Substitutions in an antibody Fv against tail completion protein gp17

The target is tail completion protein gp17 from Enterobacteriaceae: MTEADIYLPLSGLAGGQVYPYVAPLSPDGNVSISPPWLVFSLPQENSADVFCGAAESMTTIQIDVYALTVDDARELRRLAIDALTTLGITEIRKYQDYEPDSRLYRSTFEASITW

The starting Fv, with its heavy and light chains each numbered sequentially: VH: QVQLPESGPRLVKPSETLSLTCSVSGEFGDPEGGQFTWIRQHPGKGLEWIGNILPLGFTVYSPSLKTRLTISIDTSKNQFYLRLNSATAADTAVYYCARKNFYPGKKGGQTPIADVWGQGTTVTVSS VL: DIVMTQSPLSLPVTPGEPASISCRSSQSLLLSKSYSYLDWYLQKPGQSPQLLIYLGSNRASGVPDRFSGSGSGTYFTLKISRVEAEDVGVYYCMQFFQAPRTFGQGTKVEIK

Co-folded model of the target and the binder:
Amino acid sequence: MTEADIYLPLSGLAGGQVYPYVAPLSPDGNVSISPPWLVFSLPQENSADVFCGAAESMTTIQIDVYALTVDDARELRRLAIDALTTLGITEIRKYQDYEPDSRLYRSTFEASITW
Amino acid sequence: QVQLPESGPRLVKPSETLSLTCSVSGEFGDPEGGQFTWIRQHPGKGLEWIGNILPLGFTVYSPSLKTRLTISIDTSKNQFYLRLNSATAADTAVYYCARKNFYPGKKGGQTPIADVWGQGTTVTVSS
Amino acid sequence: DIVMTQSPLSLPVTPGEPASISCRSSQSLLLSKSYSYLDWYLQKPGQSPQLLIYLGSNRASGVPDRFSGSGSGTYFTLKISRVEAEDVGVYYCMQFFQAPRTFGQGTKVEIK
Repeated sequence: MTEADIYLPLSGLAGGQVYPYVAPLSPDGNVSISPPWLVFSLPQENSADVFCGAAESMTTIQIDVYALTVDDARELRRLAIDALTTLGITEIRKYQDYEPDSRLYRSTFEASITW
Repeated sequence: QVQLPESGPRLVKPSETLSLTCSVSGEFGDPEGGQFTWIRQHPGKGLEWIGNILPLGFTVYSPSLKTRLTISIDTSKNQFYLRLNSATAADTAVYYCARKNFYPGKKGGQTPIADVWGQGTTVTVSS
Repeated sequence: DIVMTQSPLSLPVTPGEPASISCRSSQSLLLSKSYSYLDWYLQKPGQSPQLLIYLGSNRASGVPDRFSGSGSGTYFTLKISRVEAEDVGVYYCMQFFQAPRTFGQGTKVEIK
């Protein structure tokens, strides 16, 4: 399970503003694109090592959605969850936050993929 | 100030590969930091979005061109590339490289947004 | 793909008078309640397209206040309150609600 496998089903969302790990930054360190956008990451990967059998790997994925309103952020997160159902995501955990410096809403979810 | 000149052959024979280069210069000289777009304009017609390239080399392609299309990046040269295989007369167009240059405002403001577009390069596909 | 339909396709204008261009999308560009993901561009003769309006109604940097955008969901309007000679060119709406991003056919604005 790689970044490309996560990117592909998400790639049409937010007008194509879907990025691995960090949104584009200007030289002064501020985000250089307008909301909405999605950031995805693979913060954790675990493998069950077995001596002679097939190993089963589990990847944790994290999706952060940034938008100008909480409703837009939640809807885009819902669309991202729907898009990732083809990967067999499980253990979905959702978080809602607000970034006061940028005045953006962040809707996050984490999920597990066994592969 | 970002500049996005496009370059490449102006005449391409049918069935050959159309190849274009977008050179990035100015304050935003790091192509890894943004999303760059190819757009074309057919003679006497409107604009058509071709595709984007993102950090780590991910691409989003127009479905109608996807099977023939490759967009790539050379970060050491600050250049983006468009390759369109099996060219036909329908690929005759002015080709633009563009970058949306947005800045979400701090402290409750939205930064005024301006696009940067190249000057365009005309490609003719004919025998 | 989301189809964008502009009207009129040709718009002769008299300087100093208002002008109005409409754009309709084949599906809603409103993600939830507040913002529709639609931009307006102007391509002046011999020039590359330039952004005029983003997110339906916000003027881009350097765009005069005689330009305004309105509308939501599936129907959008670009208005020029008092047309000037420099406003001639082809106006395009574009959605960036989803990839592929798609443009309207263009509206050619020209002086009568």

Every structure and outcome here reflects how a prediction model sees the interface, not a laboratory measurement.

1. Heavy G34H+L54R with light S34F scores below the starting design, which remains the current lead. The substitutions replace a flexible glycine in CDR-H1 with histidine, put a positive charge in place of a CDR-H2 leucine, and add an aromatic ring to CDR-L1. Neither antibody is placed reliably on the target, so there are no trustworthy contacts to explain the drop.

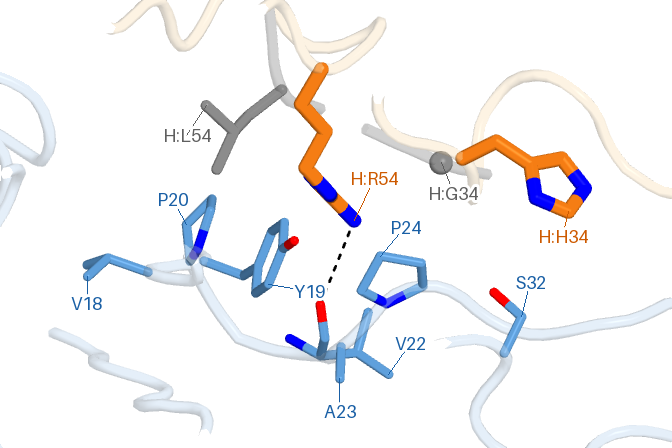
Heavy G34H+L54R near target Y19, P20, P24 and S32, with old side chains in gray, new ones in orange and target residues in blue. Throughout, dashed lines are the polar contacts of just the one model drawn; the discussion ignores those that don't recur across predictions.

2. Heavy G33L+P55F+T59Y ranks lower than the current lead. This mutant adds a leucine to CDR-H1 and two aromatic rings to CDR-H2. Large side chains can bury plenty of surface when they meet a matching patch, but the antibody's position stays uncertain, and no such patch can be identified.

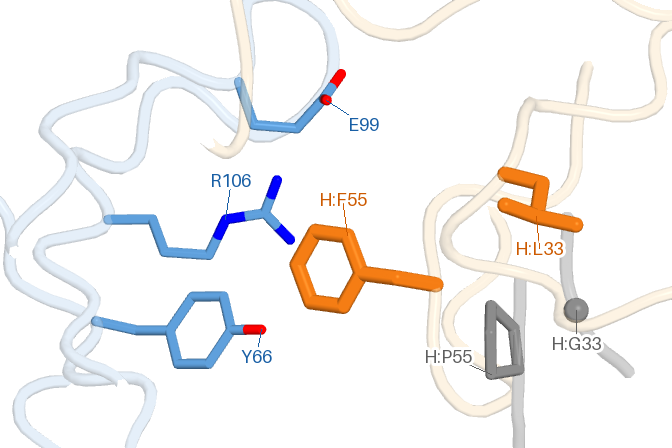
Heavy G33L+P55F with target Y66, E99 and R106, the old binder overlaid on the new pose.

3. With heavy E27Q+P104T+G108F, predicted binding is weaker. CDR-H1 loses a negative charge, while CDR-H3 loses a proline and a glycine, residues that strongly influence backbone shape. The loop may change its preferred conformation, though without a dependable pose that is only a guess.

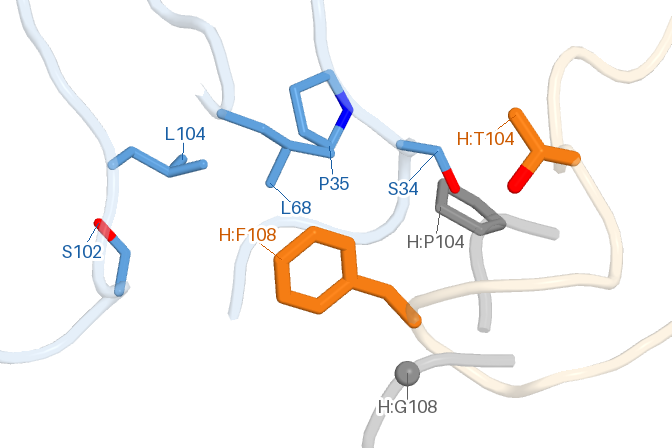
Heavy P104T+G108F with target S34, P35 and L68, the old binder overlaid on the new pose.

4. Heavy F102M+G108T scores below the current lead. Both substitutions lie in CDR-H3, where a rigid ring becomes a flexible methionine and a glycine becomes a branched threonine. The docking is unresolved before and after, and the two effects cannot be separated.

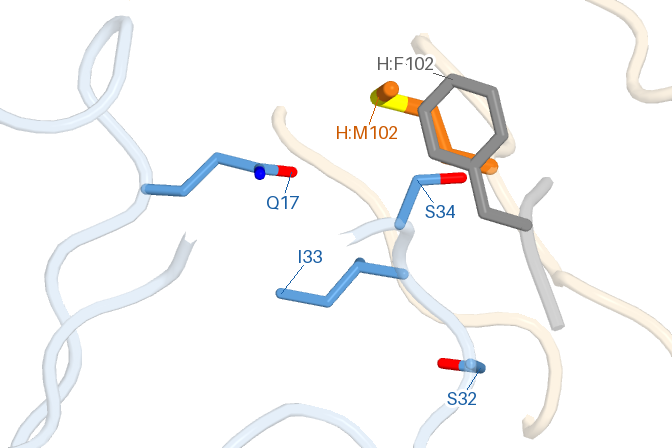
Heavy F102M beside target Q17, S32, I33 and S34.

5. Heavy P55E with light L31V is predicted to bind more weakly. CDR-H2 trades a proline for an acid, and a hydrophobic side chain in CDR-L1 gets shorter. The model still finds no convincing arrangement of the complex, so contacts offer no explanation.

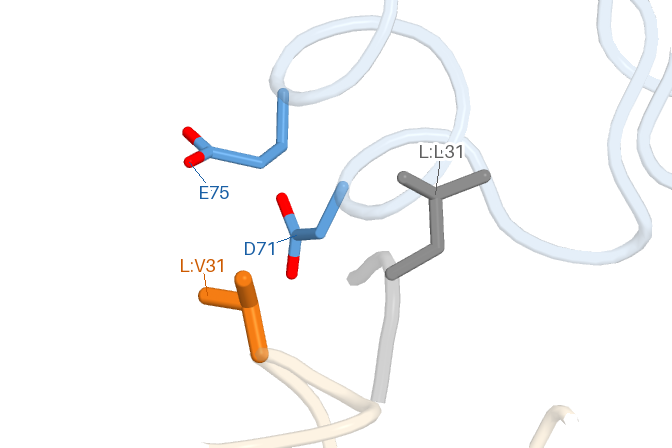
Light L31V with target D71 and E75, the old binder superimposed on the new pose.

6. Heavy T59L+K107Y with light Y37V ranks lower. CDR-H2 becomes more hydrophobic, CDR-H3 exchanges a positive charge for a ring, and CDR-L1 gives up a ring. With the placement still in doubt, the loss cannot be traced to any one of them.

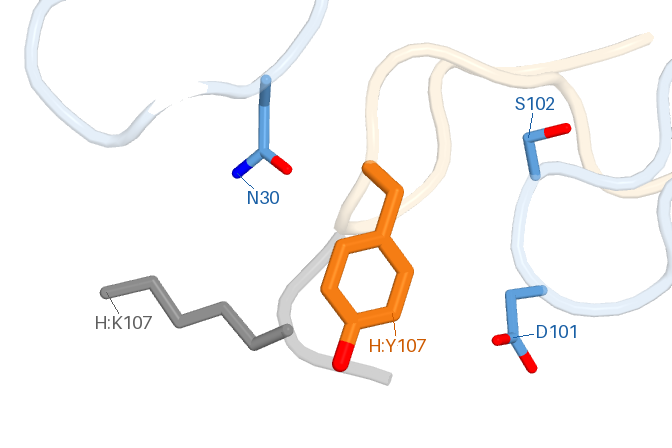
Heavy K107Y with target N30, D101 and S102, the old binder superimposed on the new pose.

7. For heavy E27I+G108R, predicted binding is weaker, and the starting design stays the current lead. Removing an acid from CDR-H1 and adding an arginine to CDR-H3 makes the antibody more positive without settling it on the target. Phenylalanine, threonine and arginine at heavy 108 have now all appeared in lower-ranking mutants. Glycine may suit this loop, but it is never replaced alone.

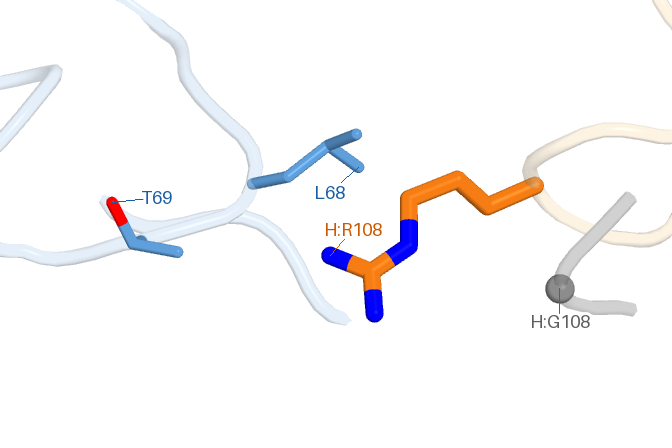
Heavy G108R with target L68 and T69, the old binder overlaid on the new pose.

8. Heavy F102M with light A99L scores far above the starting design and becomes the current lead, carrying both substitutions forward. Where the placement was uncertain, there is now a defined interface. Heavy M102 in CDR-H3 rests against target loop residues G15 and Q17, and light L99 in CDR-L3 covers target S11 and G12 on the preceding helix. Small residues such as glycine leave the target's backbone exposed, so leucine plausibly reaches a surface that alanine cannot, while methionine can bend to follow the loop. Heavy F102M also appears in mutant 4, which ranks lower than the start. That points toward light A99L or the pairing, although heavy G108T could have masked a benefit there.

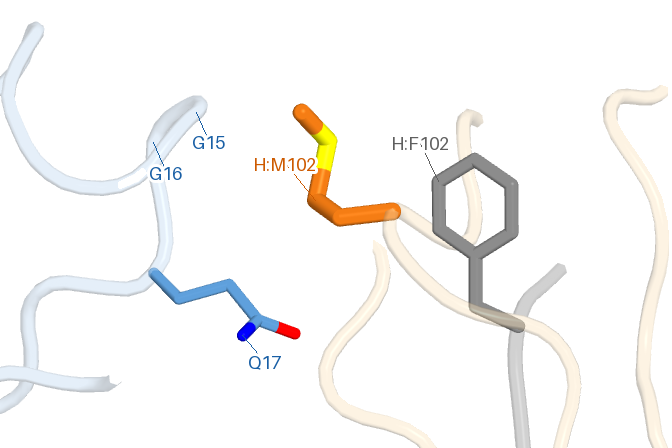
Heavy F102M with target G15, G16 and Q17, the old binder overlaid on the new pose.

9. Heavy L56V+F58L+T59S is predicted to bind more tightly, and all three substitutions pass into the current lead. Each makes a CDR-H2 side chain smaller. Heavy V56 keeps the contact that leucine made with target P20. Heavy L58 still sits against target A4, Y7 and P20 but gives up the phenylalanine's contact with E3. Heavy S59 only grazes target Y7, where threonine grazed Y7 and L8. Meanwhile, the unchanged heavy L54 gains a contact with target Y19. A slimmer loop may fit this largely nonpolar patch more closely, but the credit belongs to the group.

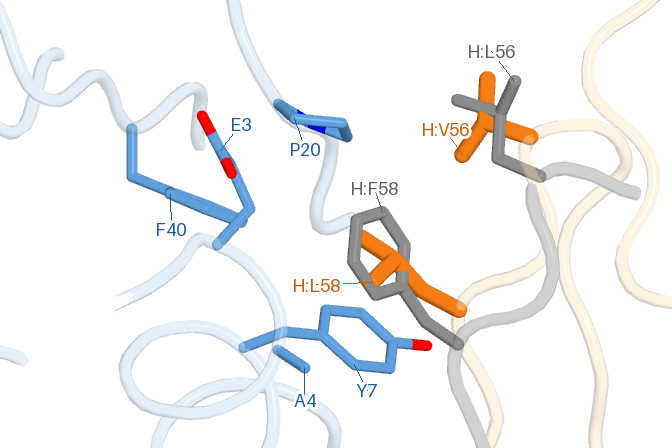
Heavy L56V+F58L beside target E3, A4, Y7, P20 and F40.

10. Heavy G33P with light L31P+L99S ranks far lower than the current lead. In CDR-H1, heavy G33 made a backbone hydrogen bond to target Y19. Proline, which restricts the backbone and has no amide hydrogen, loses that bond and lies against target P24, S32 and I33. Light L31 in CDR-L1 leaned on target E75 and L76, whereas proline only brushes E75 and L79. Light S99 loses the leucine's hold on target S11 and G12. A new hydrogen bond from light S32 to target D72 does not compensate. Disturbing three separate parts of the interface probably explains the size of the drop, though their shares are unknown.

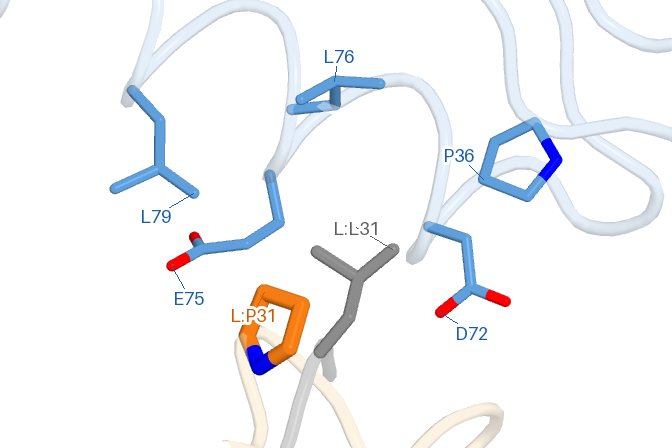
Light L31P beside target D72, E75, L76 and L79.

11. Heavy E32P with light Y35V scores about level with the current lead and is not kept. In CDR-H1, the glutamate only skimmed target P24, S32 and I33, while proline settles against target L25 and S32. In CDR-L1, valine reduces the tyrosine's contact with target P36 to a faint touch. Elsewhere, heavy Q35 gains a hydrogen bond to the backbone of target G15, light S32 and K33 meet target E75 and D71 respectively, and heavy P31 leaves target S26. The gains and losses appear to cancel.

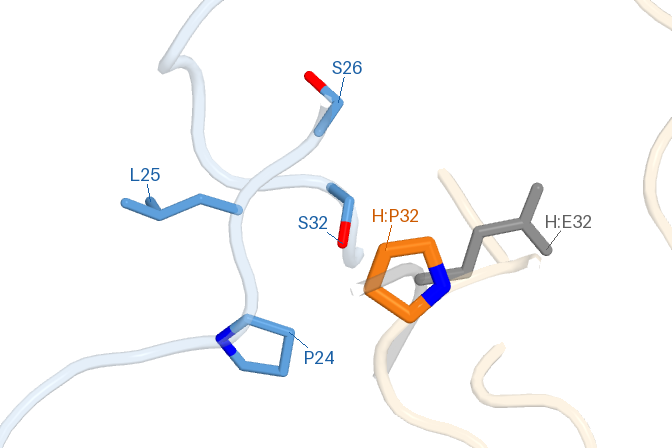
Heavy E32P beside target P24, L25, S26 and S32.

12. Heavy P31V+L58I is predicted to bind more weakly. Heavy P31 in CDR-H1 lay against target L25 and S26 and made a backbone hydrogen bond to target S32, but valine keeps no lasting contact. The proline ring may hold the loop in a shape that permits those interactions. In CDR-H2, heavy I58 retains target A4 and Y7 and picks up E3, yet both it and heavy V56 lose target P20. Isoleucine branches closer to the backbone than leucine and may fit differently despite its equal size. Either substitution could be responsible, and new contacts, including heavy Q35 with target Y19 and heavy V60 with target Y7, do not make up the difference.

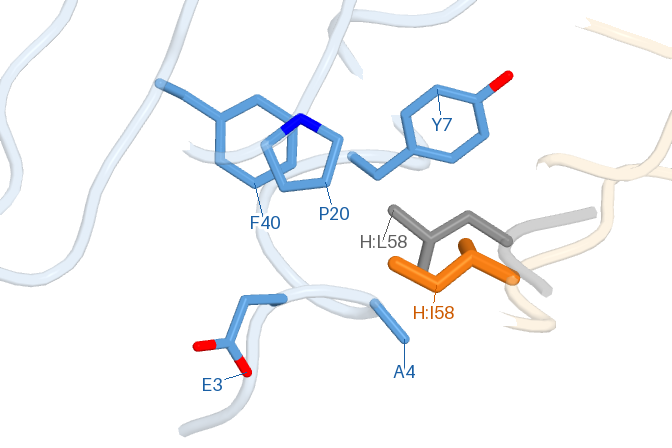
Heavy L58I beside target E3, A4, Y7, P20 and F40.

13. Heavy D30E+P104K with light S32R leaves predicted binding about the same, so the current lead stands. Heavy E30 in CDR-H1 just reaches target P27, where aspartate had no stable partner. In CDR-H3, the proline's contact with target S32 gives way to a lysine that skims S32, I33 and S34. Light R32 in CDR-L1 lies against target D71 and E75 instead of D72. Arginine would seem to suit that acidic helix, but no salt bridge appears, and any benefit may be offset by the looser CDR-H3 contact or by heavy P31 leaving target S26.

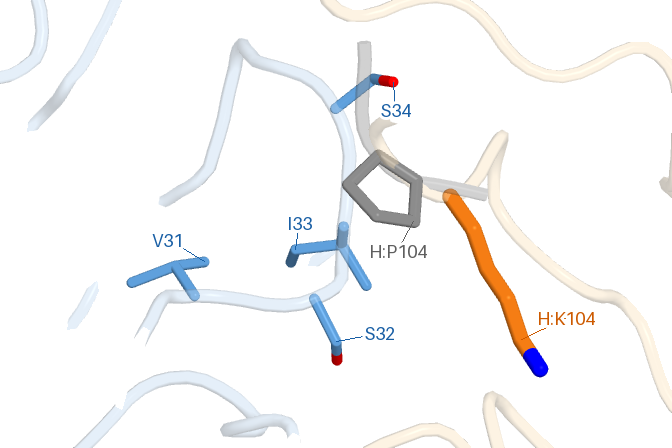
Heavy P104K beside target V31, S32, I33 and S34.

14. Heavy E32T with light Y37R scores far below the current lead. Heavy 32 in CDR-H1 has only marginal contacts before and after. Light Y37 in CDR-L1 covered target A14 and G15, whereas arginine meets target P36, and the whole antibody shifts. Heavy P31 loses target S26 and heavy V60 loses target L8, although hydrogen bonds form from heavy Q35 to target Y19 and between the backbones of light F96 and target G15. Light Y37R is the likelier cause, since a flat ring should suit that small, uncharged surface better than a charged chain, but it is not tested alone.

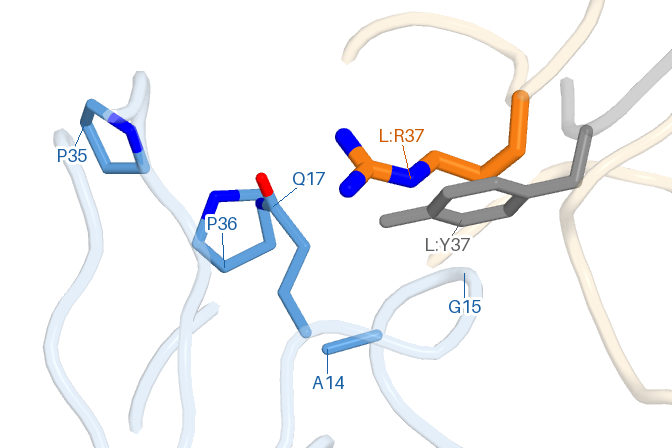
Light Y37R beside target A14, G15, Q17 and P36.

15. Heavy G105F with light L31D+S32L ranks lower and is set aside. Heavy F105 in CDR-H3 reaches target P35, where glycine only grazed S34. In CDR-L1, light L32 extends the serine's contact with target D72 to P36, E75 and L76. Light D31, however, loses the leucine's contacts with target E75 and L76 and merely brushes A14 and L79. Heavy V60 also moves from target L8 to Y7, and heavy M102 gains target I33. Putting a negative charge beside an acidic helix may cost more than the added contacts return. Both mutants that remove light L31 from the defined interface rank lower, which fits a role for that leucine without proving one.

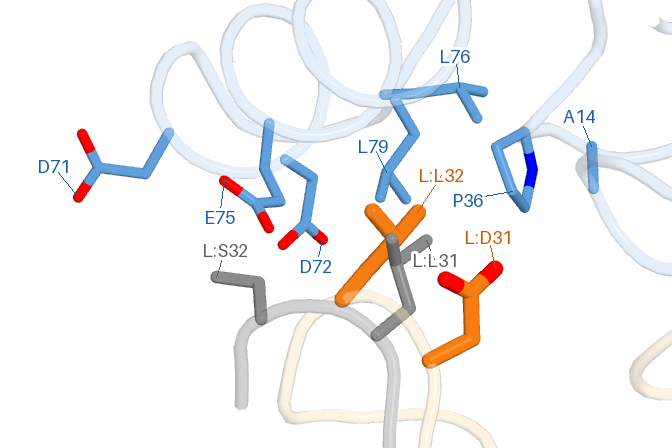
Light L31D+S32L beside target P36, D72, E75, L76 and L79.

The best design overall is mutant 9, which carries heavy L56V+F58L+T59S+F102M and light A99L. It scores far above the start and has a confidently predicted interface.

Its sequence is: VH: QVQLPESGPRLVKPSETLSLTCSVSGEFGDPEGGQFTWIRQHPGKGLEWIGNILPVGLSVYSPSLKTRLTISIDTSKNQFYLRLNSATAADTAVYYCARKNMYPGKKGGQTPIADVWGQGTTVTVSS VL: DIVMTQSPLSLPVTPGEPASISCRSSQSLLLSKSYSYLDWYLQKPGQSPQLLIYLGSNRASGVPDRFSGSGSGTYFTLKISRVEAEDVGVYYCMQFFQLPRTFGQGTKVEIK

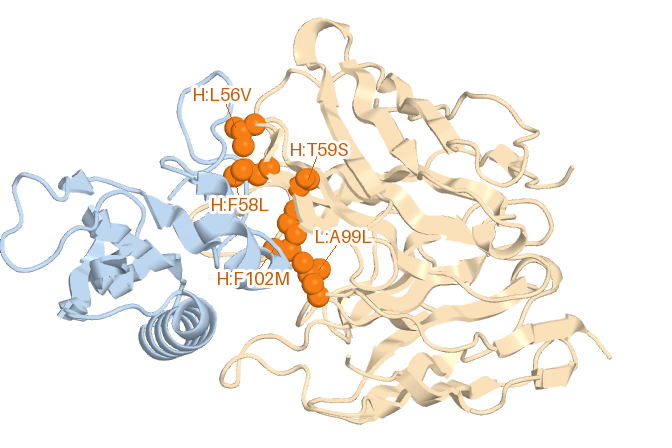
The whole final complex, with the target in pale blue, the binder in pale orange and the side chains that differ from the start as orange spheres.

Against gp17, the predictions favor hydrophobic cover for the target stretch from S11 to Q17. Light L99 lies over target S11 and G12, the rings of light Y37 and F96 over the A14 and G15 region, and the flexible heavy M102 against target Q17. For the patch around target A4, Y7, L8, Y19 and P20, they favor moderate aliphatic side chains at heavy L54, V56, L58 and V60, with a small serine at heavy 59. On the target's acidic helix, they favor leucine at light 31 against E75 and L76, accompanied by small polar light S32 and S34 at target D72.

Hydrogen bonds complete the modelled interface. The backbones of heavy P31, G33 and Y103 bond to target S32, Y19 and S34 respectively, while heavy Q35 bonds to the backbone of target G16 and heavy T111 to target S34. Proline at heavy 31 and glycine at heavy 33 therefore look worth keeping for the loop shape they allow.

Because every mutant combines substitutions, advice on single positions remains an inference. The predictions tolerate the combinations tried at heavy 30, 32 and 104 and light 32 and 35 in mutants 11 and 13, without rewarding them. They disfavor mutants that put aspartate or proline at light 31, arginine at light 37, serine at light 99 or isoleucine at heavy 58, or that replace heavy P31 or G33, even when new contacts form elsewhere.